# Shaping a minibinder against a Brevundimonas YraN family protein

The target is a YraN family protein from Brevundimonas: MRCPPDHLPEPRAAQRAARSRKGLNARKQGHQGEWLAALYLMAKGYQILGFRLKTPQAEIDLLARKGSILAVVEVKRRQSPELALMALSSDQQERLLNAGNRIVRTRPSLQKLEPRLDLIALSPGRLPRHLKGLTTTQGTAF

The starting minibinder is: ESLEEEFSSLSDRQLRKVLKFARKLLKYIIRSGGDSEEARDIIKAIIEIIEVAIRILRRRREQQ

Predicted complex (target, then binder):
């Protein structure tokens, strides 16, 4: 649980930001989905490593690990998991996996992990759906 | 895999950490004016996670 306290805003700071601007409400609602996704991954045994990580290749919504896997996680809210998957373009998938490869190369504590691109789909009335192992190398099947 | 199957691999300490984080997140969403349909769905999901974790911890205590 050490990671979530470090990455959650304090309630007072979040309340001040919400009262200050309308636009912050929309941003907080987007973050709520990412935080639910993080909770769901923790319940599945993942260790959360960070949120909204910027790399030259992409901004990663969630980074987590379990065993030898480094999960590069995109969070999308759509009507169904299938629509969430369709919303993630092959170009974005490639950039996210490249970002994961860079993290492994540049962070010694993570260098032995295998990057994996995952999607967490948030759909109305359903629990989060975790789609493991997306890759552009398998998107050429006809 | 069901939530209960996934949670069953967690230790009691890990389950208590999930509960602590879930309760904090629930309070945060409620304080942030969480009456949109998206927020209600998130709250419902958090509550289900809490219920499953508690159910597992309760069963483990009863088997001791």

All structures and effects described here are predicted by models, and none has been checked by experiment.

## Charged contacts and the helical faces

What happens when the binder takes E6H in helix 1 and S32N in helix 2?

The mutant ranks worse, so the starting design remains the parent sequence. H6 rests against target K44 as the glutamate does, and N32, like the serine, only grazes target K28 and Q32. These contacts do not explain the loss, and neither change can be blamed alone.

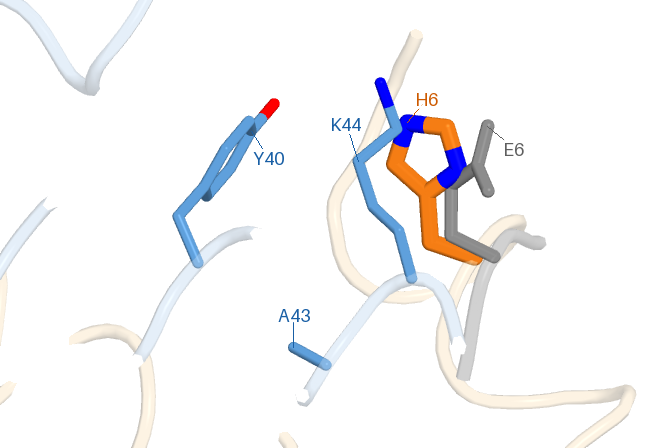
E6H beside target Y40, A43 and K44, with the old side chain in gray, the new one in orange and target residues in blue. Throughout, dashed lines are the polar contacts of just the one model drawn; the text follows the consensus of the predictions, so the two can differ.

How does E38R, a charge reversal in helix 3, fare?

It brings a large predicted loss and is dropped. Binder E38 forms a salt bridge with target R77. The arginine still touches R77 and adds a hydrogen bond to target Q29, but it puts like charges close together. In this parent sequence, giving up the salt bridge probably costs more than the new bond returns.

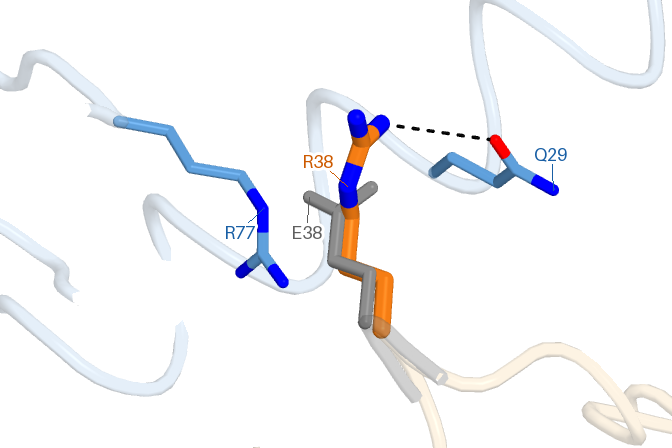
E38R with target Q29 and R77.

What follows from A22E in helix 2 together with D41E in helix 3?

The pair ranks far worse and is discarded. In the parent sequence, A22 sits against target L39, while D41 touches target P124 and hydrogen-bonds to the backbone of G125. The mutant cannot be placed reliably on the target. A charge beside a leucine could be costly, as could a longer reach to the backbone, but both explanations are conjecture.

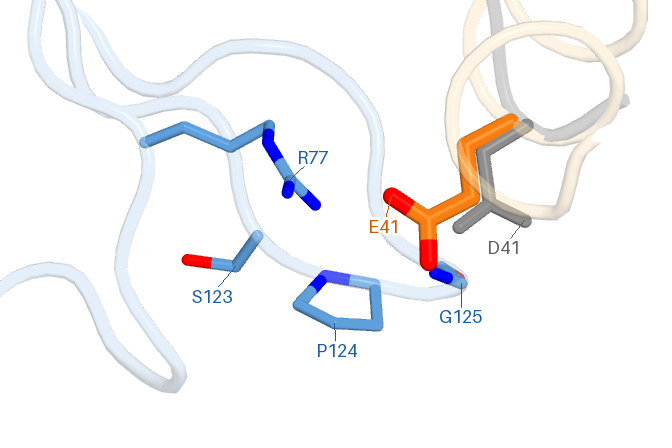
D41E near target R77, S123, P124 and G125, with the mutant laid onto the earlier design's pose.

What does A45F do in helix 3?

The predicted loss is large, and alanine stays. Its methyl group meets target L36, whereas the phenylalanine mutant has no dependable modelled arrangement. The ring may be difficult to accommodate in this particular parent sequence.

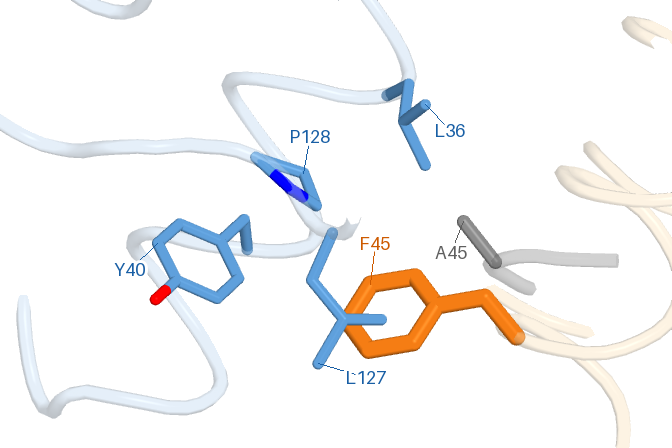
A45F among target L36, Y40, L127 and P128.

How does the binder respond to I29T in helix 2 with D41Y and I46M in helix 3?

It ranks far worse, and the parent sequence stands. T29 stays against target Q32. Y41 gives up the aspartate's bond to target G125, spreads across L36, L122, S123 and P124, and hydrogen-bonds to the backbone of S123 and R126. Binder residue 46 moves from target L39 to L36, and the binder as a whole shifts. New contacts need not mean a better fit, though no single change is isolated here.

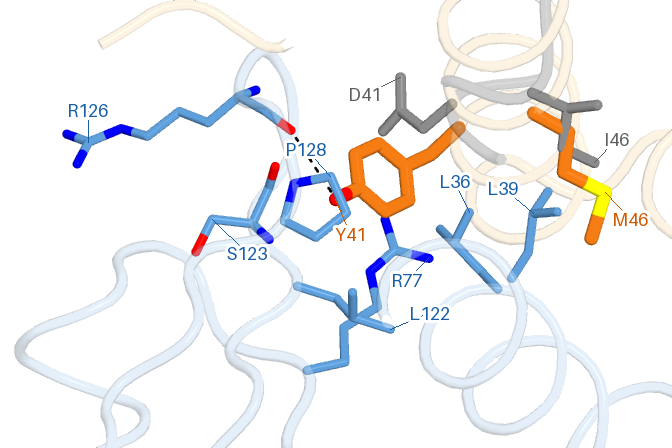
D41Y and I46M with target L36, L39, R77, L122, S123, R126 and P128.

What is the effect of A39S and I49M, both in helix 3?

The result is a predicted loss, so neither is kept. Binder S39 turns a glancing contact with target Q32 into a hydrogen bond, and M49 retains the isoleucine's contact with target L39 while also reaching Y40. The contacts alone suggest no penalty, although holding a flexible methionine in place could carry one.

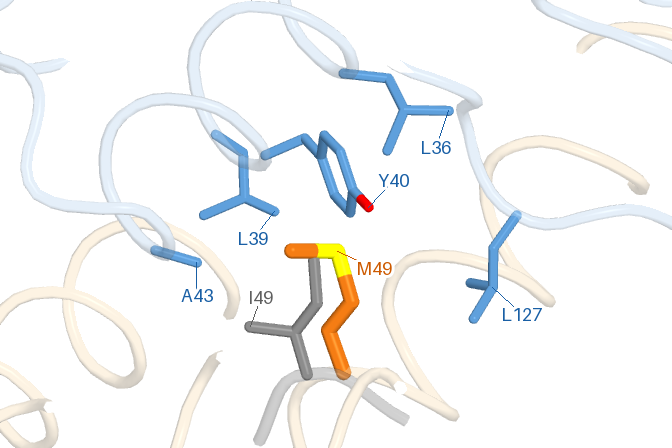
I49M with target L36, L39, Y40, A43 and L127.

Where does E6H in helix 1 lead when paired with I46T in helix 3?

This mutant ranks better and becomes the parent sequence. H6 still meets target K44, and T46, smaller than isoleucine but similarly branched, still meets target L39. Elsewhere, binder L25 gains target L36 and binder Y28 gains target Q32, while binder V18 leaves target A43. Helix 2 may be settling more favorably, but neither change can take the credit alone.

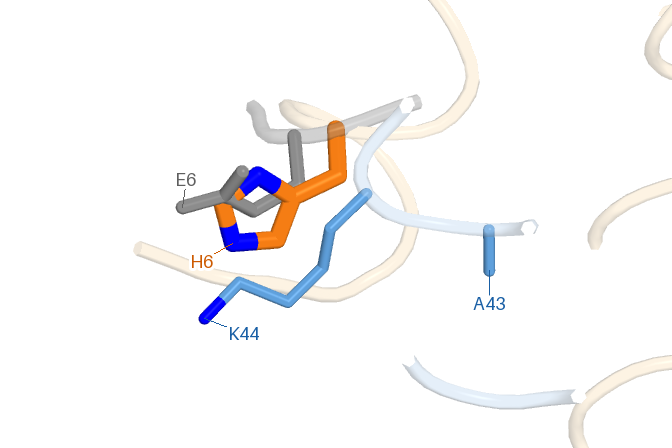
E6H beside target A43 and K44.

What comes of L3W in helix 1 plus I49L in helix 3?

A large predicted loss rules the pair out. Binder L3 touches target Y40 and L127, whereas W3 keeps Y40 and trades L127 for A43. L49 remains on target L39, but binder Y28 loses target Q32. The bulk of tryptophan or the different branching of leucine could disturb the fit, even though both are hydrophobic.

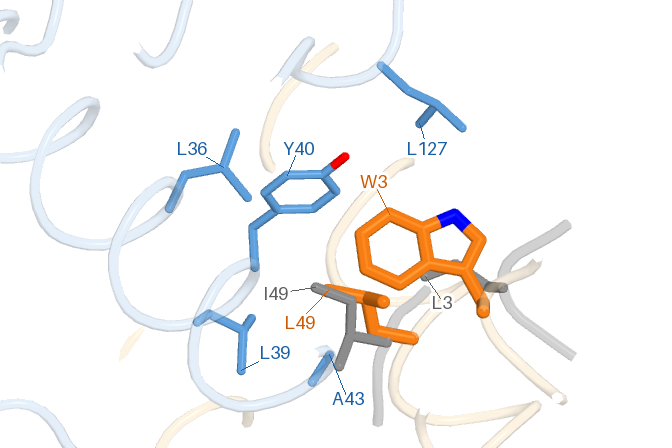
L3W and I49L with target L36, L39, Y40, A43 and L127.

## Around target Q32, L36 and L39

How does I29T in helix 2 perform by itself?

It gives a predicted gain and joins the parent sequence. Isoleucine simply leans on target Q32, while threonine offers a hydroxyl and forms a hydrogen bond with it. Matching a polar partner plausibly explains the gain. The same change appears in the rejected mutant with D41Y and I46M, so a losing combination does not condemn each of its members.

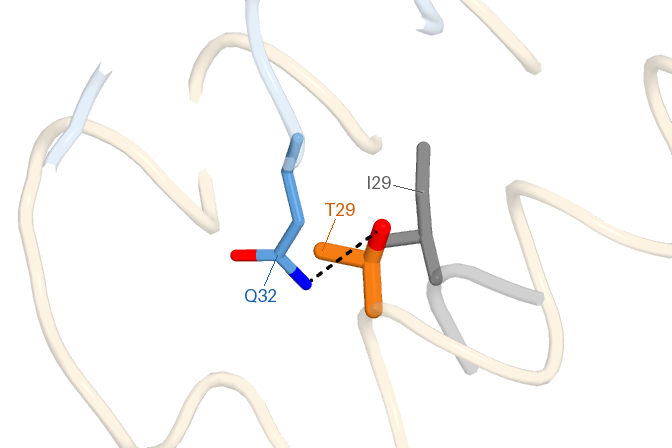
I29T next to target Q32.

What if A45F in helix 3 now comes with R31K in helix 2?

The ranking is essentially unchanged, and the parent sequence is retained. Neither side chain at binder position 31 has a lasting target contact. F45 keeps the alanine's contact with target L36 and extends to L127 and P128, while binder E48 loses target L127, perhaps an even trade. Given its earlier loss, the ring's effect seems to depend on the surrounding sequence.

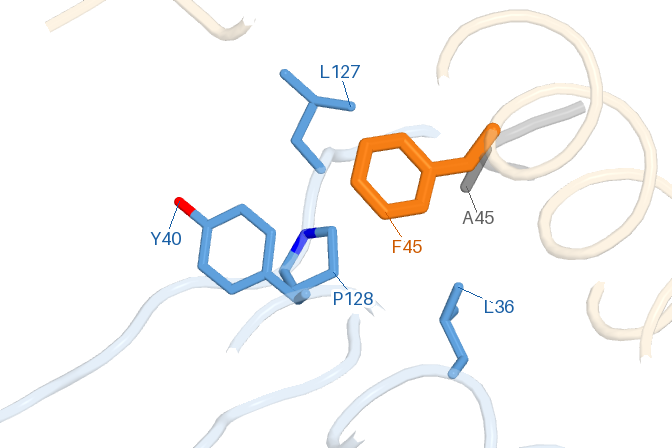
A45F with target L36, Y40, L127 and P128.

How do E37D and I49G in helix 3 affect the design?

Together they rank far worse and are set aside. Binder E37 only brushes target R77, whereas I49 lies against target L39. No trustworthy complex emerges for the mutant. Glycine is the likelier cause, because it removes a hydrophobic side chain and tends to loosen helices, but it is not tested alone.

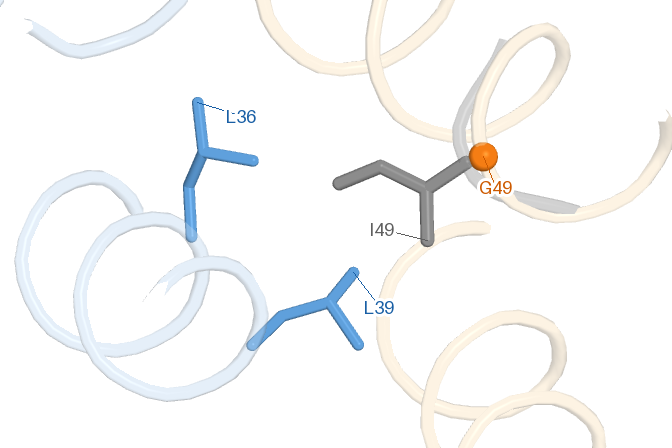
I49G near target L36 and L39, with the mutant laid onto the earlier design's pose.

## Helix 2 and the target surface from W35 to M42

What results from F21G in helix 2 combined with E38W in helix 3?

The mutant ranks worse and is not kept. Binder F21 covers target W35, A38, L39 and M42, while glycine hardly reaches W35 and L39. W38 keeps the glutamate's contact with target R77, adds Q29, G33 and L122, and hydrogen-bonds to Q32. The binder shifts: its L25 gains target Q32 and L39, its A22 and I49 leave L39, and its D41 loses a salt bridge with target R77. The added contacts apparently fail to make up for those lost.

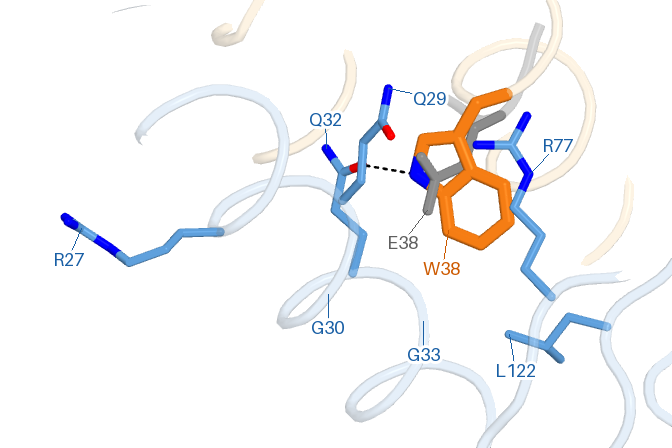
E38W with target R27, Q29, G30, Q32, G33, R77 and L122.

What do K20R, A22Y and L25A, all in helix 2, do together?

They produce a large predicted loss, and none is carried forward. Binder K20 has no consistent target partner, but A22 touches target L39 and L25 touches target W35 and L36. The mutant's placement is too uncertain to interpret. Tyrosine may crowd a space suited to alanine, while shortening the leucine may leave a gap.

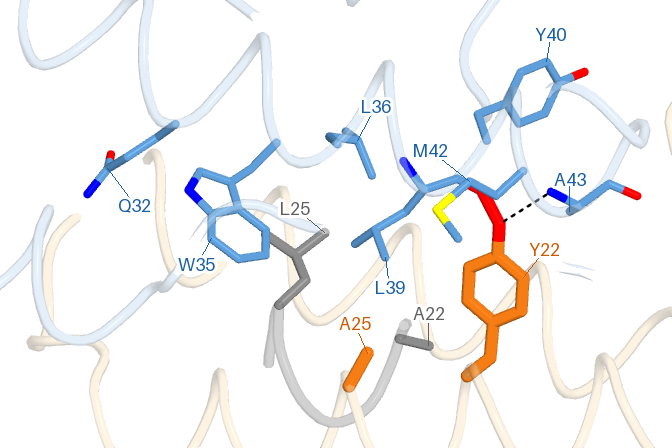
A22Y and L25A with target Q32, W35, L36, L39, Y40, M42 and A43.

How does F21L in helix 2 fare alongside G34F in the following loop?

It ranks worse, leaving the parent sequence in place. Of the phenylalanine's target partners, L21 keeps only M42, and F34, like the glycine, makes no stable contact. Binder K17 gains target M42 and binder L25 gains target Q32 and L39, but binder I49 loses L39. Leucine probably covers this patch less well than a ring, though replacing a loop glycine could also matter.

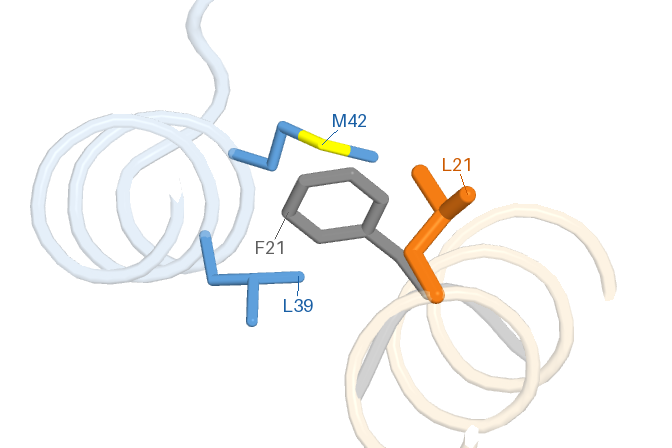
F21L near target L39 and M42, with the old binder laid onto the new pose.

What about F21Y and Y28L in helix 2, with S36Y in the loop?

The predicted loss is large, and all are dropped. Y21 holds only M42 of the target patch under F21. Binder Y28 lies against target Q32 and W35, whereas L28 merely skims Q32. Binder position 36 has no settled contact before or after. The binder moves, bringing its K17 to target M42 and its L25 to target Q32. Poorer aromatic cover of target W35 is a plausible cause.

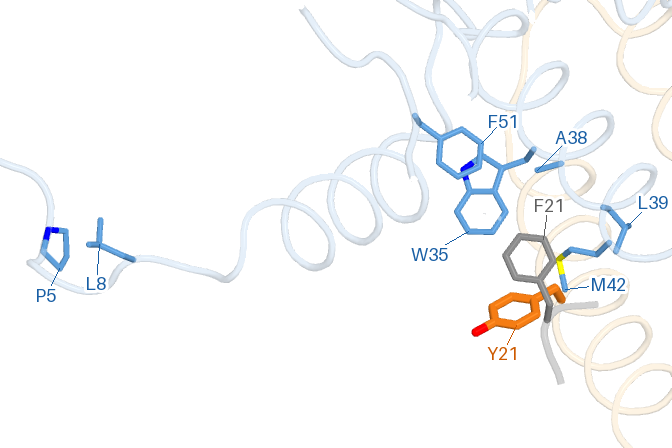
F21Y with target P5, L8, W35, A38, L39, M42 and F51.

## Helix 1 and the neighborhood of target R77

What happens with F7L in helix 1 and both E38R and E62A in helix 3?

There is a predicted gain, and all three enter the parent sequence. L7 preserves the contact with target A43, and binder position 62 has no regular partner either way. Binder L25 gains target Q32, while binder L3 loses target Y40. R38 again lies near the like charge of target R77. This time, however, the glutamate it replaces only touches R77, and binder D41 supplies the salt bridge. That may make the reversal tolerable, but it does not reveal which change drives the gain.

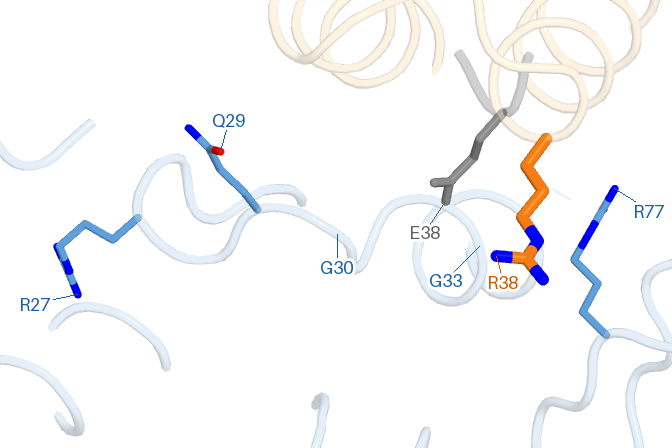
E38R with target R27, Q29, G30, G33 and R77.

What difference does E37L make in helix 3?

The mutant ranks about level and is not adopted. Binder E37 only grazes target R77 and P124, and L37 has no persistent contact. Binder L25 also loses target Q32. Position 37 appears to contribute little to the interface.

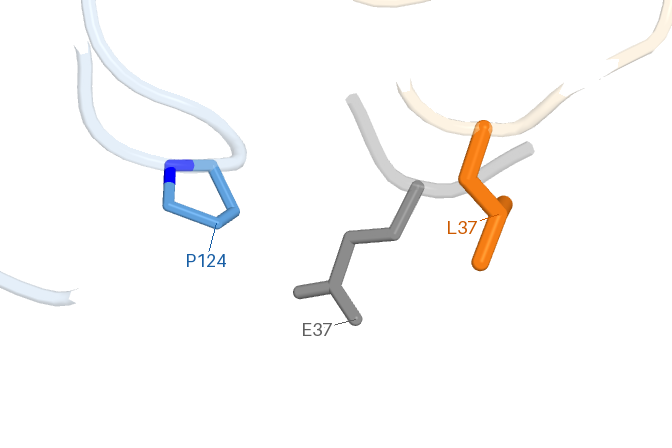
E37L near target P124.

## The whole interface

The best design carries E6H, F7L, I29T, E38R, I46T and E62A. It ranks far better than the start, and its interface is predicted with confidence.

Its sequence is: ESLEEHLSSLSDRQLRKVLKFARKLLKYTIRSGGDSERARDIIKATIEIIEVAIRILRRRRAQQ

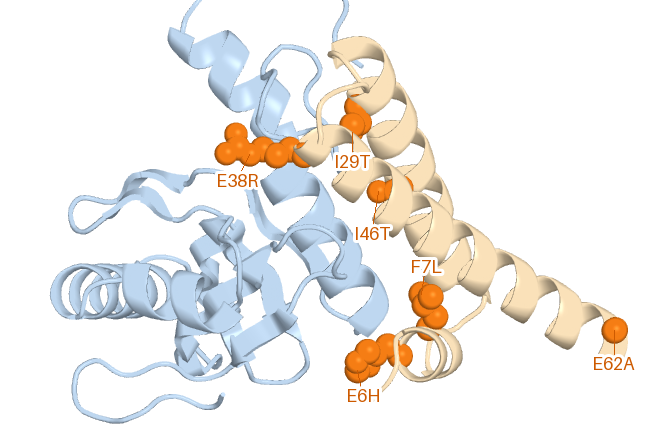
The final complex, with the target in pale blue, the binder in pale orange and side chains that differ from the start as orange spheres.

The predictions favor a largely hydrophobic face against target W35, L36, L39 and M42. Binder F21 spans this patch, supported by V18, L25, Y28, I42 and I49. Every mutant replacing F21 or I49 ranks lower, although each carries other changes too. Compact side chains suit binder positions 22, 45 and 46, and phenylalanine at 45 is neutral at best. Binder H6, L7 and L10 extend the interface over target A43 and K44.

At the polar edge, the predictions favor threonine at binder position 29 beside target Q32, although its hydrogen bond gives way to simple packing in the final model. They also favor keeping binder D41, which pairs with target R77 and bonds to the backbone of G125. Arginine at binder position 38 appears acceptable when D41 supplies that salt bridge.

On the same evidence, a designer should be wary of glycine in the hydrophobic face, bulk or charge at binder position 22, trimming L25 or Y28, and leaving target R77 without an acidic partner.